The target was the flagellar protein FliT from Eubacteriales, or possibly one domain of it. The binding site was a largely helical surface mixing hydrophobic and charged side chains, and the starting design was a 76-residue minibinder with three helices. All structures and binding outcomes described here were computed, and none was measured.

Target sequence: MEEIFNNYKNITRAIILNLKNGLDVENLMNKREYIIKKIVESDFDKALLKEMYINKGIMKLDKELEEVIKEEQKSVRNELQSLYNRRKANNMYENNKKINSFFNRKI

Starting binder sequence: MTDIEEIAAKMEAVEEKDFEEAREEWKELLDELLEAREEAGIDEDPEEARILDRGIAIAALGTELQEIREFEEEES

In silico complex, binder last:
């Protein structure tokens, strides 16, 4: 059982690192979800699982992940706002481009 | 189609709540991101797809953390 919690920690650390570096995390997230499913499906006592979660440093890592995802969500929101603003500017540019093209054709 | 402005507004609203109190909001955000991602398609706008994929990963991780928190609290 200690191996599964070590795997959880290693995968969570990798997710944190990749998020901070803007790298893909999809495969790591799938591995993390699989580990959580195995823990939930286990016959282990819930009190023992909670003790290991707290005392084996997993809770600390999950709190670190929580802080990272909050920071990264702000980054994603800023990127979405920037994309929206560029699309709005491009729509204005594309409309002006169409108008200028029309005038240049002498129709 | 035009949901990225609404998604950004929802992200801002979620950021204003304490993480542990925003469970429903994180789940709703994930659902909307997945819907927007399906509509975007990679071939139409790779930049939007990349940003939405990042958002999906973050929202899925947040939802997972909320579920783990609920599991931890069931012992009380």
């Amino acid at each position: 059982m200690e191996e599964i919690f070590n795997n959880y920690k290693n995968i969570t650390r990798a997710i944190i690192l990749n998020l901070k570096n803007g790298l893909d995390v999809e495969n790591l997230m799938n591995k993390r979800e699989y580990i959580i499913k195995k823990i939930v499906e286990s016959d282990f006592d819930k009190a023992l699982l909670k003790e290991m979660y707290i005392n084996k440093g997993i809770m600390k890592l999950d709190k670190e992940l929580e802080e990272v995802i909050k920071e990264e969500q702000k980054s994603v929101r800023n990127e979405l706002q920037s994309l929206y603003n560029r699309r709005k500017a491009n729509n204005m540019y594309e409309n002006n481009k169409k108008i200028n093209s029309f005038f240049n054709r002498k129709i | 189609m035009t949901d990225i402005e609404e998604i950004a507004a929802k992200m801002e609203a979620v950021e204003e709540k304490d993480f542990e109190e925003a469970r429903e909001e994180w789940k709703e955000l994930l659902d909307e991101l997945l819907e927007a991602r399906e509509e975007a398609g990679i071939d139409e706008d790779p930049e939007e797809a990349r940003i939405l994929d990042r958002g999906i990963a973050i929202a899925a991780l947040g939802t997972e953390l909320q579920e783990i928190r609920e599991f931890e609290e069931e012992e009380s």

## Variant 1: I4N + E75K

In the binder's first helix, Ile4 lay against target Leu80, Leu83, Tyr84 and Arg87, while Glu75, in the tail, touched target Lys46. Replacing both was predicted to be neutral, so the starting design remained the best so far. Asn4 kept only Tyr84 and Lys75 had no stable partner, suggesting that these outlying contacts contributed little.

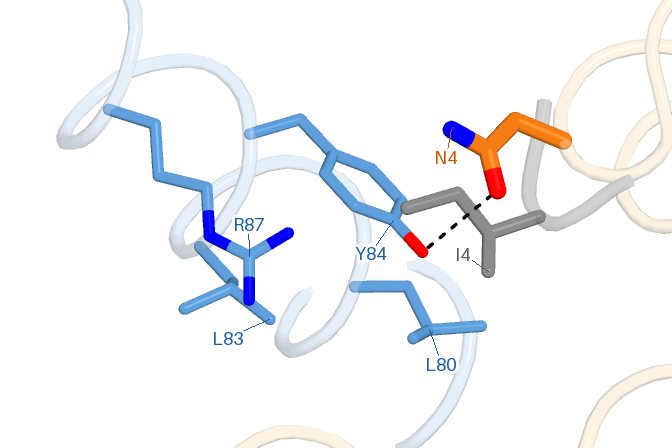
I4N beside target Leu80, Leu83, Tyr84 and Arg87, with the old side chain gray, the new one orange and target residues blue. Throughout, dashed lines are the polar contacts of just the one model drawn; the discussion ignores those that don't recur across predictions.

## Variant 2: R69E + F71Y

Near the end of the binder's third helix, Arg69 had no lasting contact, and Phe71 rested on target Lys46 and Leu49. Predicted affinity was lower. Glu69 only grazed target Lys63, and Tyr71 lost Leu49. The added hydroxyl may have suited this hydrophobic contact poorly, although the charge reversal could also have been responsible.

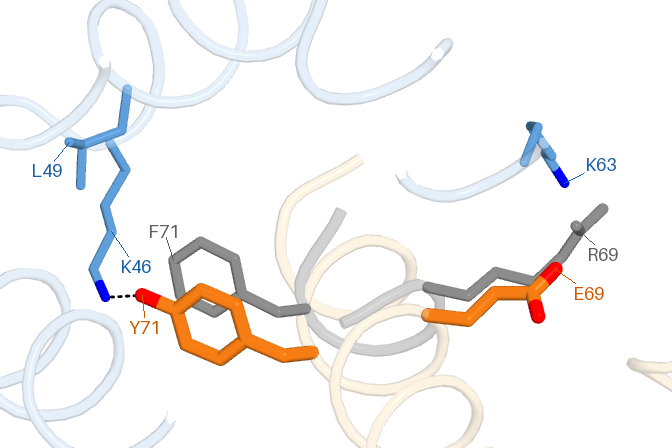
R69E + F71Y with target Lys46, Leu49 and Lys63.

## Variant 3: V14S + E72Y

Binder Val14 brushed target Gln73, and binder Glu72 lay against target Lys50 and Tyr53. Predicted affinity was essentially unchanged. Ser14 hydrogen-bonded to Gln73, while Tyr72 reached Leu49 and formed a backbone hydrogen bond with Lys50. An aromatic ring evidently fitted here, but the added contacts brought no net gain.

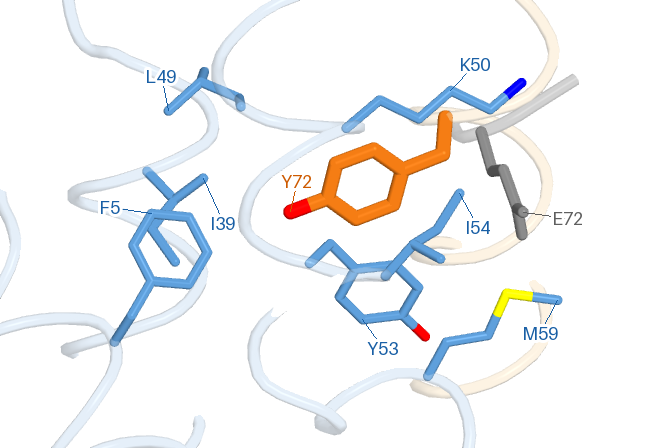
E72Y among target Leu49, Lys50 and Tyr53.

## Variant 4: I58L + E75N

Midway along the binder's third helix, Ile58 met target Ile69, Glu72 and Gln73; binder Glu75 touched target Lys46. The pair was predicted to be neutral. Both replacements kept those partners, and Leu58 also reached target Leu19, so one aliphatic side chain apparently served as well as the other.

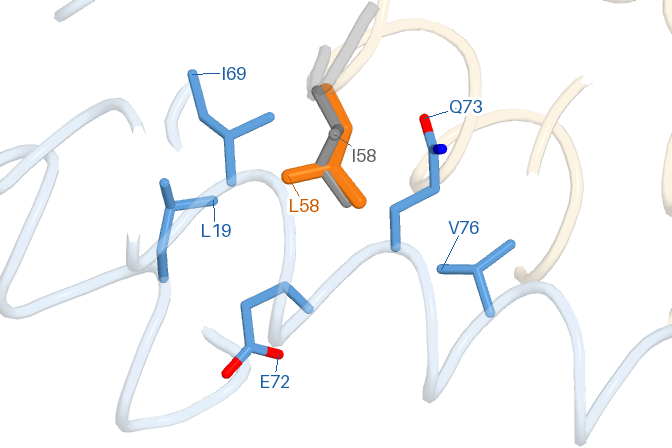
I58L with target Leu19, Ile69, Glu72 and Gln73.

## Variant 5: E15Q + F19P

Binder Glu15 touched target Lys74 and formed a salt bridge with Arg77, while Phe19, in the second helix, leaned on target Glu66 and Lys70. These mutations were predicted to be deleterious. Gln15 hydrogen-bonded to target Gln73 and the Lys70 backbone, binder Glu12 took over the salt bridge, and Pro19 made no lasting contact. The missing charge or proline's backbone constraint could explain the loss.

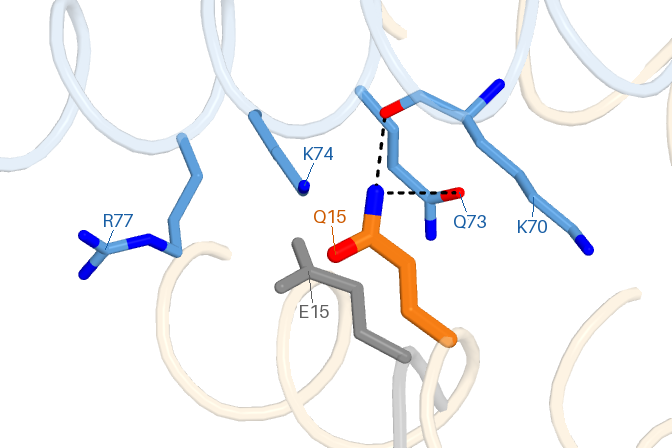
E15Q near target Lys70, Gln73, Lys74 and Arg77.

## Variant 6: E48V + L65K

In the binder's third helix, Glu48 touched target Leu83 and paired with Arg87, while Leu65 nestled against target Asp62, Leu65 and Glu66. The variant had lower predicted affinity. Val48 kept Leu83 but could not form the salt bridge. Lys65 found no stable partner despite the nearby acids, suggesting that fit mattered more there than complementary charge.

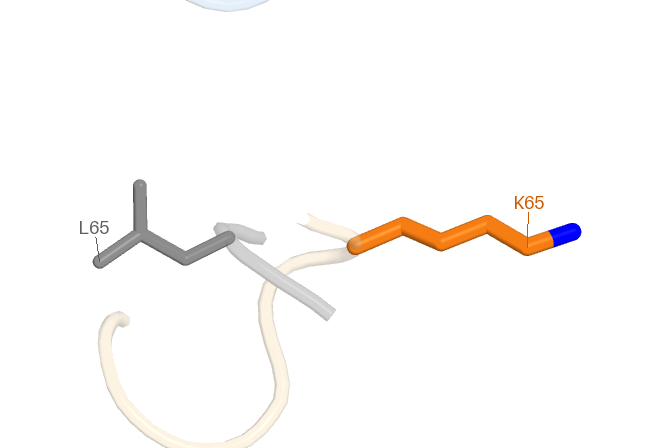
L65K, with the old binder superimposed on the new pose and no target residue close enough to draw.

## Variant 7: L61E + E64G

Binder Leu61 occupied a hydrophobic patch of target Ile15, Met29, Leu65 and Ile69. Binder Glu64 paired with target Arg32 and lay near Glu33 and Ile36. Predicted affinity fell. Glu61 touched only target Val25 and Met29, and Gly64 scarcely reached Met29. Charge probably suited the patch poorly, while glycine removed a salt bridge and may have loosened the helix.

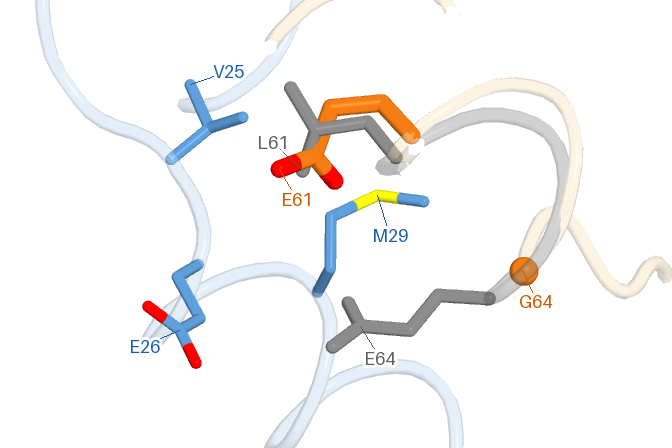
L61E + E64G near target Val25, Glu26 and Met29, with the old binder superimposed on the new pose.

## Variant 8: F19N + E72I

Binder Phe19 contacted target Glu66 and Lys70, and binder Glu72 contacted target Lys50 and Tyr53. The combination was predicted to be neutral. Ile72 kept both partners, whereas Asn19 left the interface. Unless the mutations offset each other, neither the ring at 19 nor the charge at 72 was essential.

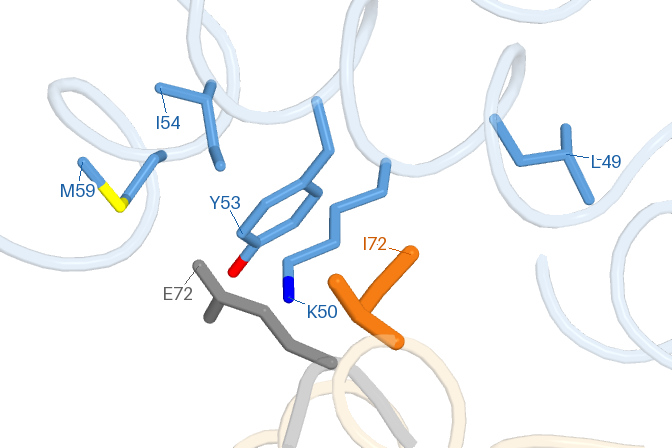
E72I beside target Leu49, Lys50 and Tyr53.

## Variant 9: E47K + L65F

Binder Glu47 formed a salt bridge with target Arg86, and binder Leu65 sat against target Asp62, Leu65 and Glu66. The changes were predicted to be deleterious. Lys47 had no stable partner, and Phe65 lost the target leucine. Repulsion from Arg86, a poorly fitting ring, or both may have contributed.

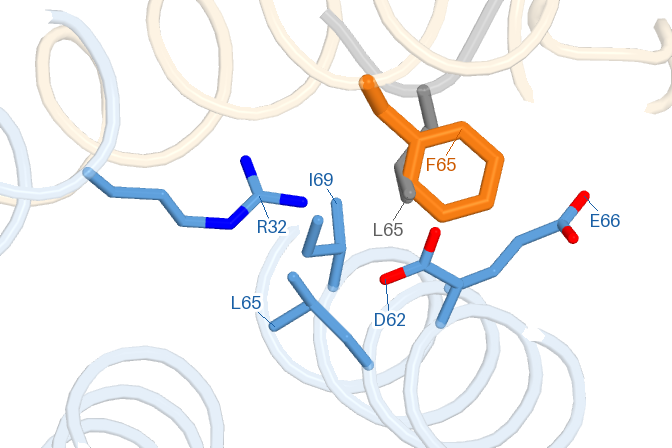
L65F with target Asp62, Leu65 and Glu66.

## Variant 10: E12W + E15W

In the binder's first helix, Glu12 skimmed target Arg77, while Glu15 paired with it and touched Lys74. Predicted affinity was much lower. Trp12 lay on Arg77, and Trp15 shifted to target Lys70 and Gln73. Bulky rings were probably poor substitutes for acids facing this basic stretch.

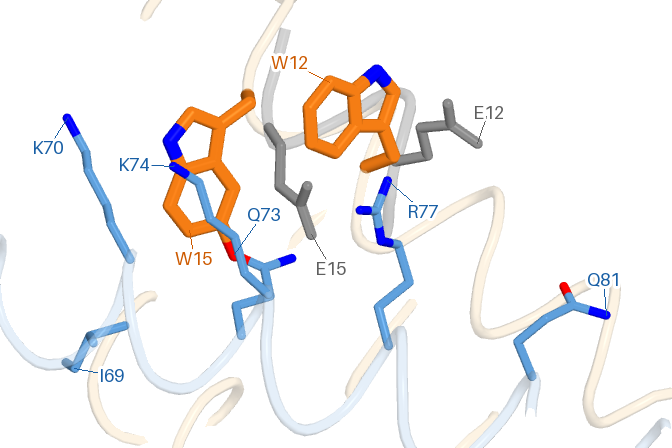
E12W + E15W facing target Lys70, Gln73, Lys74 and Arg77.

## Variant 11: V14P + E72D

Binder Val14 made slight contact with target Gln73, and binder Glu72 rested on target Lys50 and Tyr53. The pair was predicted to be strongly deleterious. Pro14 had no lasting contact and may have distorted the first helix, while the shorter Asp72 no longer reached Tyr53.

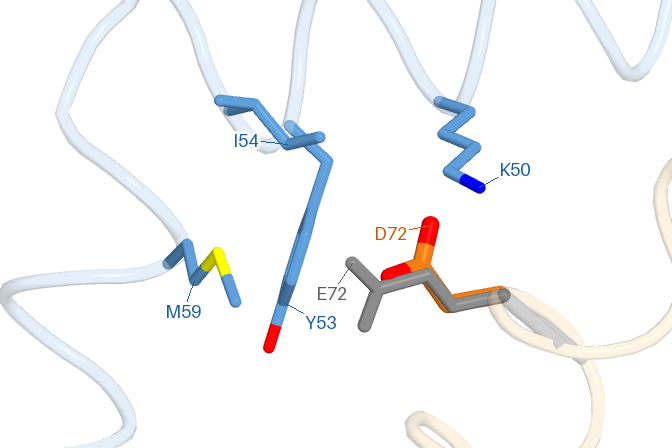
E72D near target Lys50 and Tyr53.

## Variant 12: G62A + E72F

In the binder's third helix, Gly62 just reached target Ile69, and Glu72 met target Lys50 and Tyr53. Predicted affinity was higher, making this the best design so far, and both mutations were carried forward. Ala62 settled against Ile69, Phe72 added Leu49, and binder Phe71 gained target Val40. Better hydrophobic packing and alanine's helix preference were plausible causes. Tyrosine at 72 had made similar contacts without a gain, so the ring could not be credited alone.

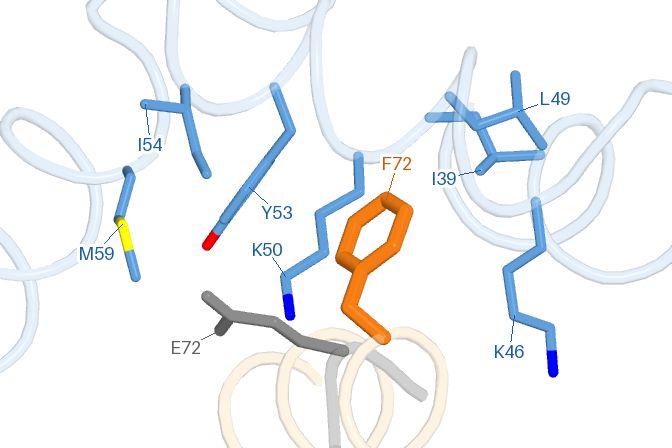
E72F among target Leu49, Lys50 and Tyr53.

## Variant 13: M11V + E15Y

Binder Met11 spanned target Gln73, Val76 and Arg77, while binder Glu15 touched Gln73 and Lys74 and paired with Arg77. Compared with the best design so far, predicted affinity was lower. Val11 lost Val76, and Tyr15 kept only Gln73. Shorter reach at 11 may have mattered, and every replacement of Glu15 had now accompanied a decline.

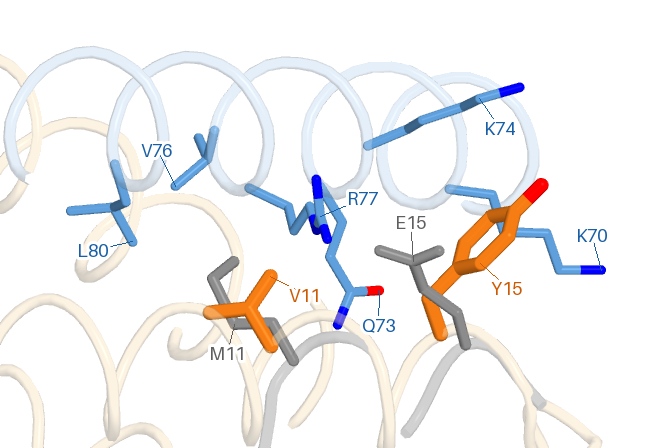
M11V + E15Y with target Gln73, Lys74, Val76 and Arg77.

## Variant 14: I7V + A8I

In the binder's first helix, Ile7 touched target Leu80, while Ala8 only grazed Arg77, Leu80 and Gln81. The mutations were predicted to be beneficial, and both were retained in the new best design so far. Val7 kept Leu80, Ile8 pressed against Leu80 and Gln81, and binder Met11 and Leu52 also closed onto Leu80. Together, the changes probably enclosed this target leucine more snugly.

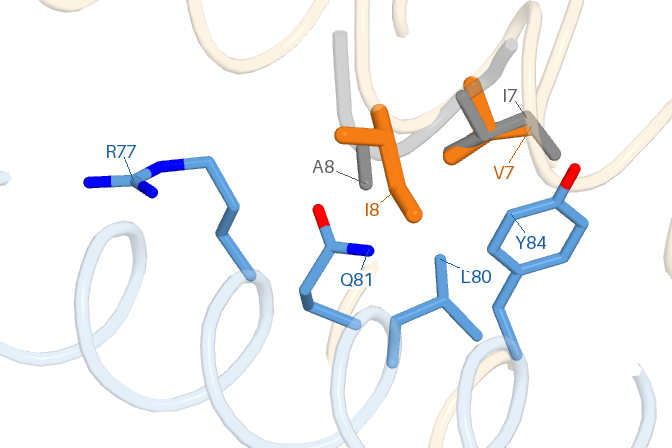
I7V + A8I around target Arg77, Leu80, Gln81 and Tyr84.

## Variant 15: I4T + I51L

Binder Ile4 touched target Leu80 and Tyr84, and Ile51, in the third helix, touched target Glu79 and Leu80. Predicted affinity stayed about level, and neither mutation was kept. Thr4 retained only Tyr84, as asparagine had, while Leu51 preserved both partners, probably because it resembles isoleucine in size and hydrophobicity.

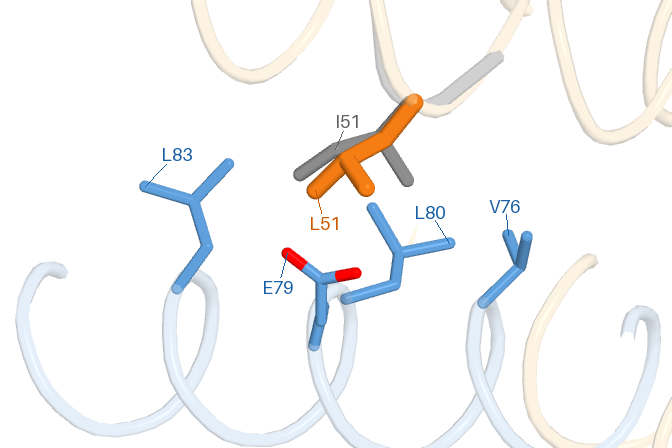
I51L with target Val76, Glu79, Leu80 and Leu83.

## Variant 16: L65Y + F72D

Binder Leu65 lay on target Asp62 and Glu66. Binder Phe72 covered target Leu49, Lys50 and Tyr53, with a backbone hydrogen bond to Lys50. Predicted affinity dropped sharply. Tyr65 added target Arg32 and a hydrogen bond to Glu66, but Asp72 lost its whole patch and merely brushed target Val40. Aspartate was probably too short and polar here, although the bulkier residue at 65 may have shared the blame.

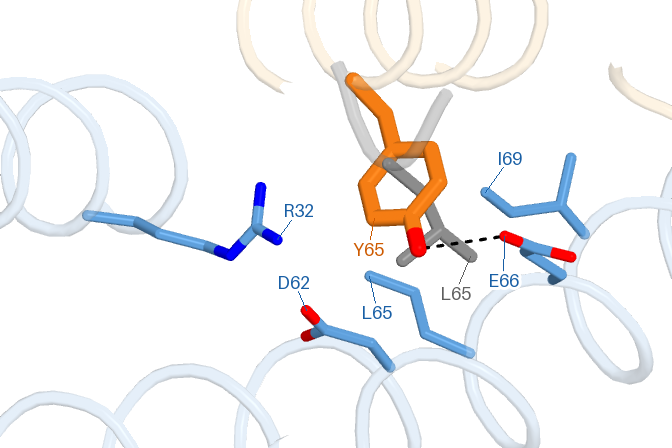
L65Y beside target Arg32, Asp62 and Glu66.

## Variant 17: L52M + I58V

Binder Leu52 touched target Leu80, and binder Ile58 met target Ile69, Glu72 and Gln73. The pair was predicted to be neutral and was not retained. Met52 and Val58 kept the same partners, suggesting some latitude in hydrophobic side-chain size.

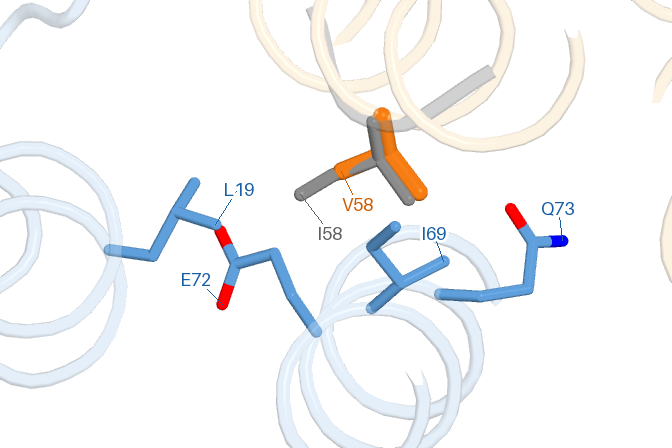
I58V with target Ile69, Glu72 and Gln73.

## What the predictions favored

The best design overall was variant 14, carrying I7V + A8I + G62A + E72F. It had a confidently modelled interface and higher predicted affinity than the starting design.

Final binder sequence: MTDIEEVIAKMEAVEEKDFEEAREEWKELLDELLEAREEAGIDEDPEEARILDRGIAIAALATELQEIREFFEEES

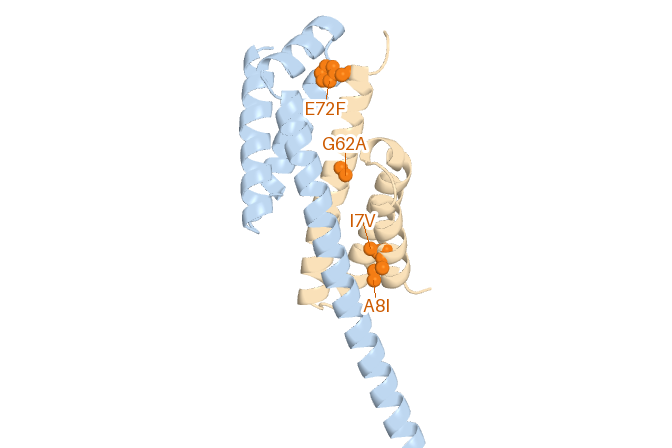
The final complex, with the target pale blue, the binder pale orange and the mutated side chains as orange spheres.

Because mutations came in pairs, preferences at single positions remained inferences. The predictions favored hydrophobic side chains along the length of the site. Binder Val7, Ile8, Met11, Ile51 and Leu52 surrounded target Leu80; Ile58, Leu61 and Ala62 covered target Ile69; and Phe71 and Phe72 lay over the patch around target Leu49. Leucine was preferred at binder position 65, and positions 4, 19, 51, 52, 58 and 75 tolerated some substitution.

They also favored keeping binder Glu15, Glu47, Glu48 and Glu64 opposite target Arg77, Arg86, Arg87 and Arg32, respectively. The changes to avoid, on this computed evidence, were loss of those acids, proline in the helices, charge at 61, lysine or aromatic rings at 65, and aspartate at 72.